The surface this nanobody covers on its target, a SnoaL-like domain-containing protein from Alphaproteobacteria, spans a helical stretch and nearby strands and loops, mixing acidic side chains with aromatic and aliphatic ones.

Target sequence: MACRGSRRGCSPPLAGQTTMPIELPTPIAAYVAANARLDVDGMLASFSADAVLRDNGTAFRGHAEIRRLLEEEVVAASAIFTPDSVRHEDGQVVVEGPAHGDFKGSPIRFTYRFTLGNDAIKAVEITA

Starting binder: QVQLQESGGGLVQPGGSLRLSCAASGSPVSLYDFGWYRQPPGKQREWVATITRDGSTNYADSVKGRFAISRDNAKNTVYLQMNDLKPEDTAVYYCNARGRYTESWGQGTQVTVSS

Co-folded model of the target and the binder:
């Protein structure tokens, strides 16, 4: 149950693990939730049909190319991105956080720069 | 995960040429940066050449001008063209694929340059 409104005695977060929930636009939140389940179809559903994913400068265009990347990298390495910050910058939604998984150097901190349109991800640029 | 199989090694005289192939299966080569490494007899594995996913190439000083790395996405294969071979090029040559999270190695192919 969300604590809503002002009232005395709203429950504090657990001691020593204080975090602020971050609010993500719907398609990004859906992508993150699907990634936590390693659900390729769920992750793809957040992307528009003509979306472009740029991985350190390399472009993957449309669902077929993005699916191959998600399958062969994200699922293959069991990589789960856990956002811990979000900001809006120059018309983009910039989301940062670690990715944990079965890969050398885990965890790695990534920056995702999302461009949204029609309640979908039109583009994302991913850098470390 | 991408699986890599090298081929094209063999015995060649100094000054000769060989072309190594790295055939990939299970994933398209377009997902990865590729490298060639070599391990000379009794020595540690050393880097030889790299081709990035966007096609940029780089080479170790010892092979610049003699070796050329290339990628053929339609054949899902990466090549190392080796010209003007010298005895010090004798080594087991390994193909390496590196993605965002994953890294894969082939089993290697022997190149021997001898009179």
């Amino acid at each position: 149950m969300a604590c809503r409104g002002s009232r005395r005695g709203c429950s504090p977060p657990l001691a020593g693990q204080t975090t602020m929930p971050i609010e993500l636009p719907t398609p990004i939140a859906a992508y993150v939730a699907a990634n936590a389940r390693l659900d390729v179809d769920g992750m793809l559903a957040s992307f528009s049909a003509d979306a472009v994913l740029r991985d350190n400068g390399t472009a993957f265009r449309g669902h077929a190319e993005i699916r191959r990347l998600l399958e062969e990298e994200v699922v293959a390495a069991s990589a789960i991105f856990t956002p811990d910050s979000v900001r809006h910058e120059d018309g983009q939604v910039v989301v940062e956080g670690p990715a944990h998984g079965d890969f050398k150097g885990s965890p790695i901190r990534f920056t995702y720069r999302f461009t949204l349109g029609n309640d979908a991800i039109k583009a994302v640029e991913i850098t470390a | 995960q991408v699986q890599l199989q090298e081929s094209g090694g063999g015995l060649v005289q100094p000054g000769g040429s060989l072309r190594l192939s790295c055939a990939a299966s299970g994933s398209p080569v377009s997902l990865y940066d590729f490298g060639w490494y070599r391990q000379p007899p009794g020595k540690q594995r050393e880097w030889v050449a790299t081709i990035t996913r966007d096609g940029s190439t780089n080479y170790a000083d010892s092979v610049k001008g003699r070796f050329a790395i290339s990628r053929d996405n339609a054949k899902n294969t990466v090549y190392l063209q080796m010209n003007d071979l010298k005895p010090e090029d004798t080594a087991v040559y390994y193909c390496n694929a590196r993605g965002r999270y994953t890294e894969s190695w082939g089993q290697g192919t022997q190149v021997t340059v001898s009179s």

Every structure and binding effect here is computed, not measured. Residues are numbered sequentially along each chain, without an antibody numbering scheme. Each variant is built from and compared with the reference, the best design so far.

Does p.Tyr32Ser with p.Tyr101Phe hurt or help binding?

It is predicted to hurt. In the binder's CDR3, Phe101 keeps tyrosine's backbone hydrogen bond to target Glu73 and most of its packing, but loses target Ala99. In CDR1, Ser32 no longer grazes target Glu72, and binder Ser27 loses its hydrogen bond to that glutamate. Either swap could be responsible.

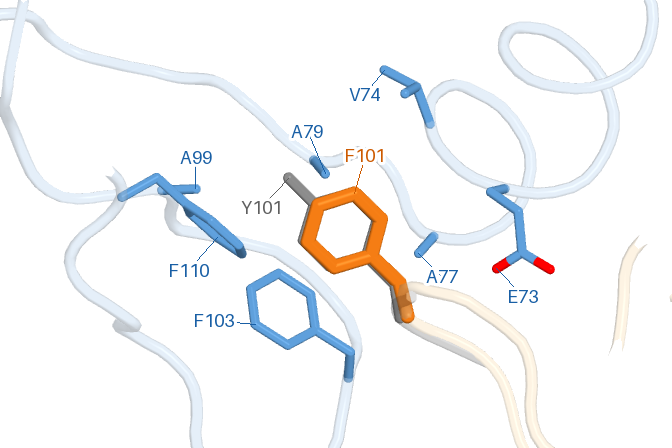
The p.Tyr101Phe swap, old side chain gray and new orange, with target residues including Glu73, Ala99 and Phe103 in blue. The close-ups each come from a single predicted structure, whose polar contacts are dashed; only those that persist from model to model count as bonds in the text.

Is p.Leu31Ile expected to increase affinity?

No, a decrease is expected. Binder Leu31, in CDR1, rests against target Phe60, Leu69 and Glu72, whereas isoleucine misses Leu69. Branching nearer the backbone probably fits this patch less well.

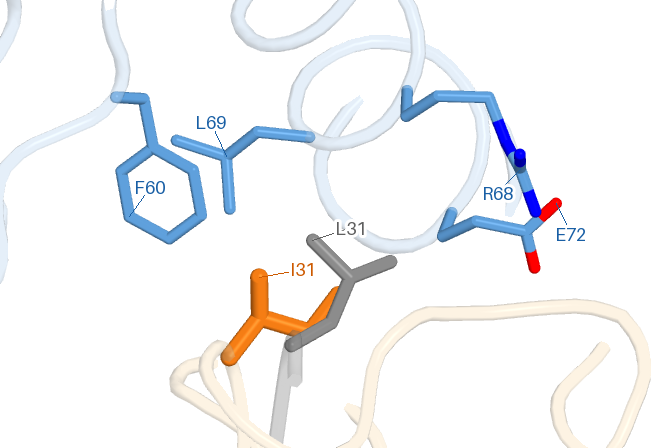
The p.Leu31Ile swap beside target Phe60, Leu69 and Glu72.

Which way does binding move with p.Leu31Ile plus p.Tyr101Pro?

Sharply downward, in the prediction, and the binder cannot be placed reliably. The isoleucine alone is milder, which implicates proline: it removes the aromatic ring and may distort the CDR3 backbone that bonds to target Glu73.

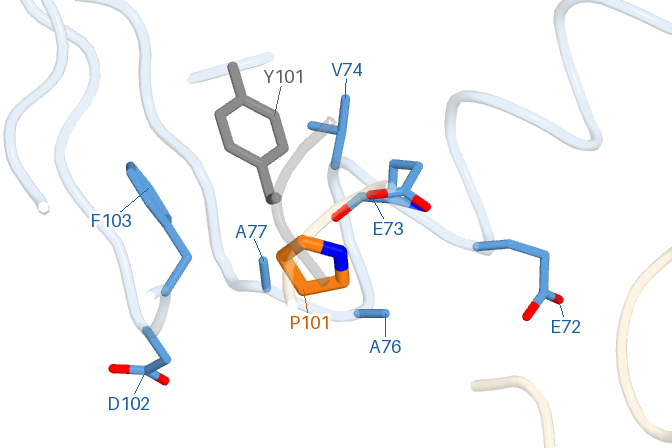
The p.Tyr101Pro swap laid onto the reference pose, near target Glu73, Val74 and Phe103.

Would p.Thr102Lys help or hurt?

It hurts modelled binding. Binder Thr102, in CDR3, hydrogen-bonds to target Glu73 through both backbone and side chain. Lysine gives this up and lies against target Ala77 and Phe103, apparently a poor exchange.

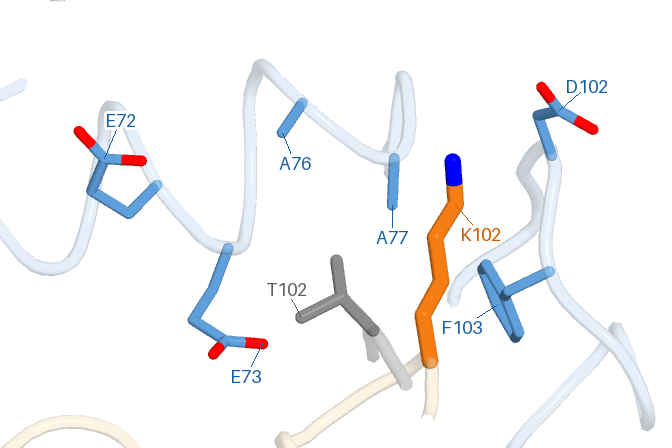
The p.Thr102Lys swap with target Glu73, Ala77 and Phe103.

Should affinity rise with p.Ser30Thr and p.Asp54Glu together?

Yes, an increase is expected, and this variant becomes the reference. In CDR2, binder Asp54 only brushes target Thr58, while the longer glutamate packs against it and forms a hydrogen bond. Binder Arg53 also gains a bond to that threonine, though binder Tyr101 loses target Ala99. CDR1 position 30 skims target Phe60 before and after. The added reach at 54 is the likelier explanation, but neither swap is tested alone.

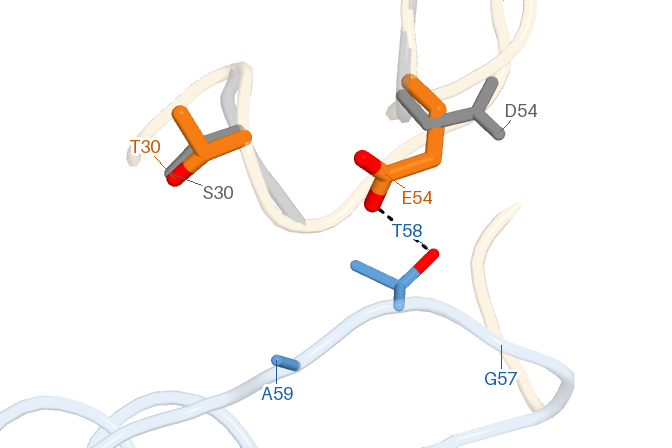
The p.Asp54Glu and p.Ser30Thr swaps with target Gly57, Thr58 and Ala59.

In which direction does p.Arg100Met shift binding?

Upward: predicted binding improves, and the swap joins the reference. Binder Arg100, in CDR3, forms a salt bridge with target Asp55. Methionine forfeits this but keeps the backbone bond to target Glu73 and the packing against target Asp55, Glu73, Phe110 and Ile126, while binder Tyr101 regains target Ala99. This partly hydrophobic site may accommodate a neutral chain more easily than a charged one.

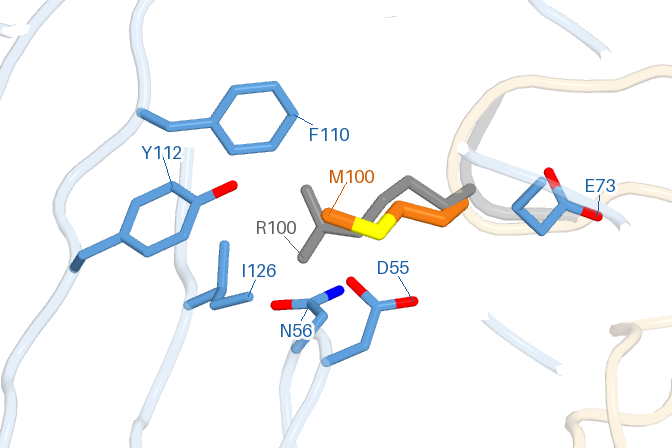
The p.Arg100Met swap among target Asp55, Glu73, Phe110 and Ile126.

Does p.Ser27Lys hurt or help?

It is predicted to hurt badly. Binder Ser27 touches and hydrogen-bonds to target Glu72. Lysine stays in contact, bonds to that residue's backbone and adds a salt bridge, so the contacts do not explain the loss.

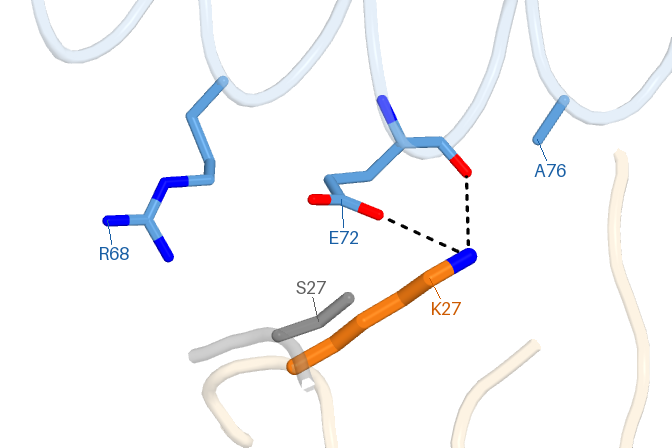
The p.Ser27Lys swap near target Arg68, Glu72 and Ala76.

Is higher affinity expected from p.Tyr32Asn with p.Tyr101Phe?

No, a large decrease is expected. Binder Phe101 retains all of tyrosine's partners, but binder Asn32 loses the light touch on target Glu72, and binder Ser27 again loses its hydrogen bond. Tyrosine at 32 may support the shape of CDR1, though the missing hydroxyl at 101 could also matter.

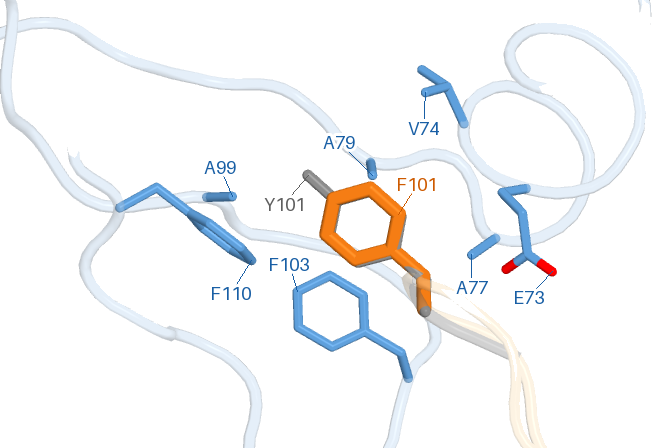
The p.Tyr101Phe swap among target Val74, Ala99, Phe103 and Phe110.

Where does binding go with p.Arg53Tyr and p.Thr102His?

Steeply downward, by computation, with no dependable bound structure. In the reference, binder Arg53 forms a salt bridge with target Asp55 and hydrogen-bonds to its backbone and to target Thr58, while binder Thr102 holds target Glu73. Rings may disrupt either polar arrangement.

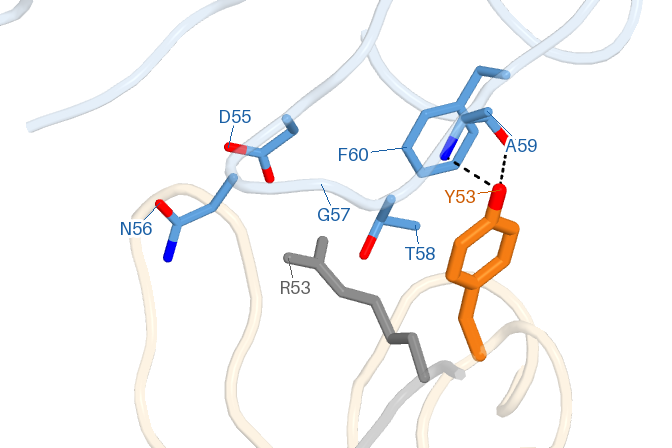
The p.Arg53Tyr swap beside target Asp55, Thr58 and Phe60.

Is binding helped or hurt by p.Leu31Lys?

Predicted binding is hurt severely. Lysine keeps target Phe60 but loses leucine's contacts with target Leu69 and Glu72. Binder Ser27 also parts from that glutamate, and binder Glu54 loses its hydrogen bond to target Thr58. A charge seems ill suited to this largely nonpolar spot.

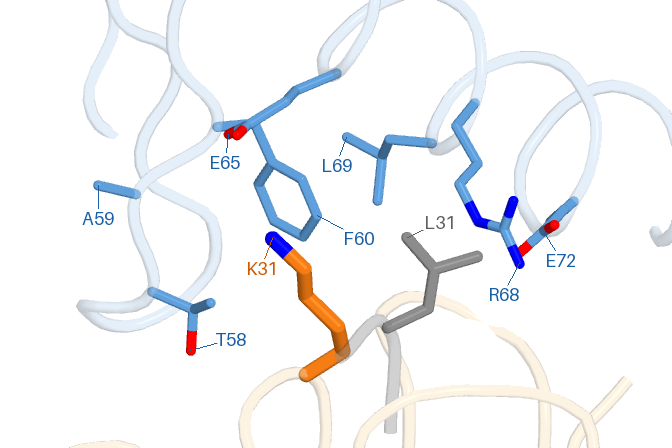
The p.Leu31Lys swap with target Phe60, Leu69 and Glu72.

Are p.Pro28Arg and p.Leu31Glu together expected to raise affinity?

No, they are expected to lower it. In CDR1, Pro28 grazes target Arg68, whereas arginine finds no lasting partner. Binder Glu31 keeps target Phe60 and forms a salt bridge with target Arg68, but loses target Leu69 and sits near the negative target Glu72. Binder Ser27 and Glu54 lose contacts too. Repulsion and poorer packing may contribute, as may removing proline's rigidity.

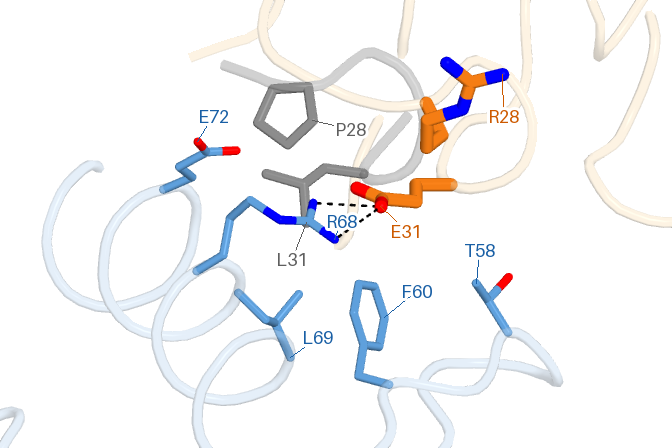
The p.Leu31Glu and p.Pro28Arg swaps near target Phe60, Arg68 and Glu72.

Which direction does binding take with p.Gly99Met plus p.Tyr101Ile?

Downward: modelled binding deteriorates greatly, and no trustworthy placement emerges. Binder Gly99 scarcely meets target Glu73, but a side chain there could crowd CDR3, and isoleucine lacks tyrosine's broad ring. Their effects cannot be separated.

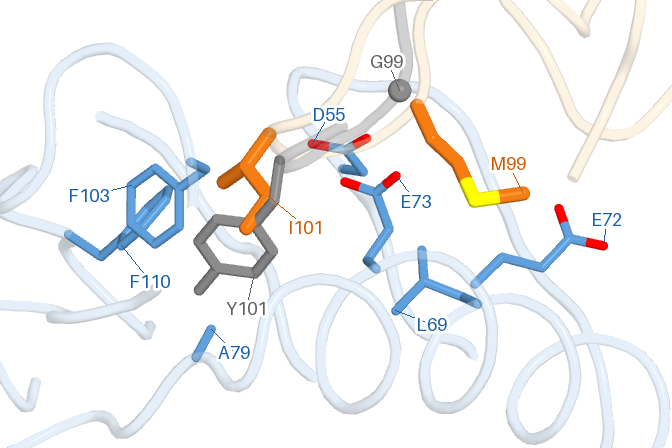
The p.Tyr101Ile and p.Gly99Met swaps with target Glu73, Phe103 and Phe110.

Does p.Tyr101Lys help or hurt?

It hurts greatly in the prediction, leaving the binder's position uncertain. Binder Tyr101 nestles among target Val74, Ala77, Ala79, Ala99, Phe103 and Phe110. Lysine would presumably fill this hydrophobic pocket poorly and bury a charge.

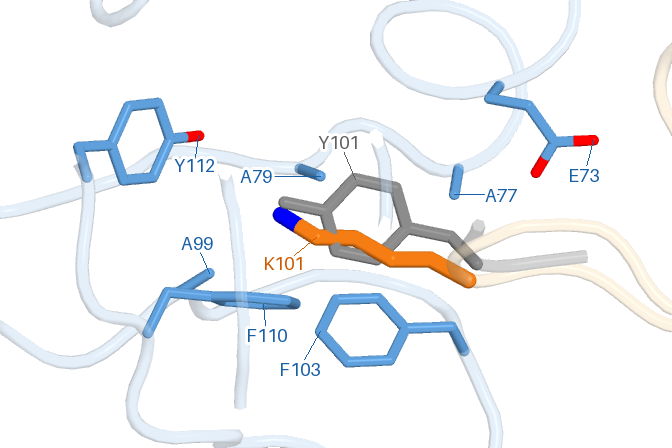
The p.Tyr101Lys swap overlaid on the reference pose, near target Ala79, Phe103 and Phe110.

Should p.Ser27Lys with p.Tyr32Arg increase affinity?

No, a large drop is expected. Binder Lys27 trades serine's hydrogen bond for a salt bridge with target Glu72, and binder Arg32 turns a faint contact into a salt bridge with target Glu73. Meanwhile, binder Leu31 loses target Leu69. The lysine alone already fares badly, so the arginine's share is unclear.

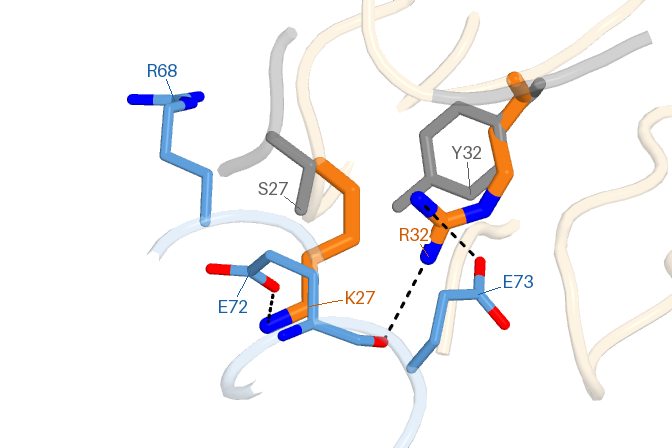
The p.Ser27Lys and p.Tyr32Arg swaps with target Arg68, Glu72 and Glu73.

Which way do p.Tyr32Val and p.Tyr101Trp move binding?

Far downward, as modelled, with no reliable complex to inspect. Tryptophan may be too large for the pocket that binder Tyr101 occupies, or valine may support CDR1 less well than tyrosine.

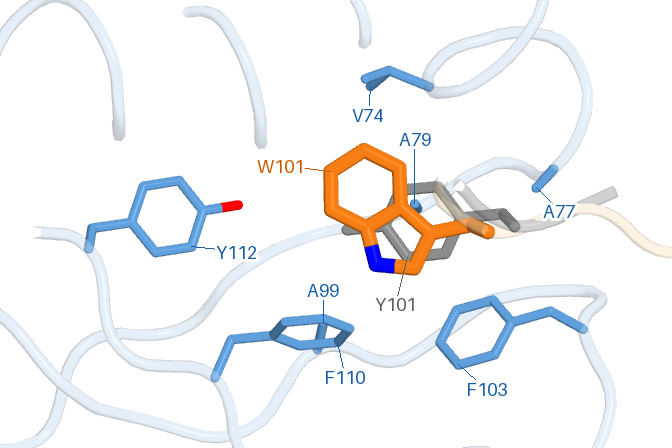
The p.Tyr101Trp swap among target Val74, Phe103, Phe110 and Tyr112.

Which design comes out best overall?

The one carrying p.Ser30Thr, p.Asp54Glu and p.Arg100Met, which is predicted to bind far better than the start.

Final binder: QVQLQESGGGLVQPGGSLRLSCAASGSPVTLYDFGWYRQPPGKQREWVATITREGSTNYADSVKGRFAISRDNAKNTVYLQMNDLKPEDTAVYYCNARGMYTESWGQGTQVTVSS

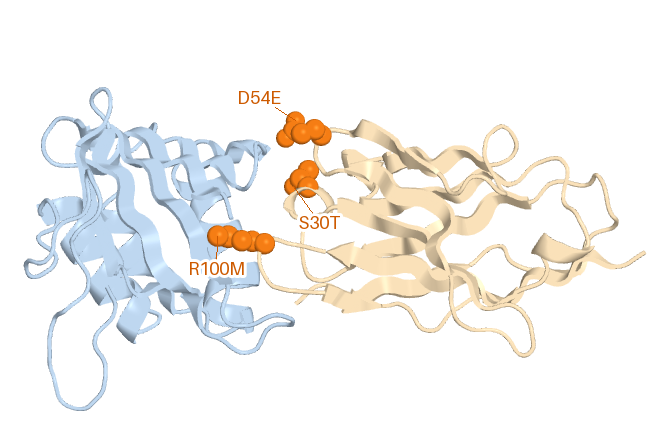
The final complex, with the target pale blue, the binder pale orange and the side chains changed by p.Ser30Thr, p.Asp54Glu and p.Arg100Met as orange spheres.

What does this target want from a binder?

The predictions favor well-fitted, uncharged side chains at the main packing sites: binder Leu31 against target Phe60 and Leu69, binder Met100 against target Phe110 and Ile126, and binder Tyr101 in the pocket by target Phe103. Around these, they favor specific polar contacts: small hydroxyl-bearing residues at binder 27 and 102 for target Glu72 and Glu73, binder Arg53 for target Asp55, and binder Glu54, introduced alongside Thr30, for target Thr58.

They disfavor isoleucine or charge at binder 31, proline or lysine at 101, and lysine at 27 or 102. Keeping binder Tyr32 looks prudent, although it is never swapped alone. Above all, the target's acidic residues are not reason enough to add positive charge: new salt bridges repeatedly accompany weaker predicted binding, while giving one up at binder 100, with packing preserved, improves it.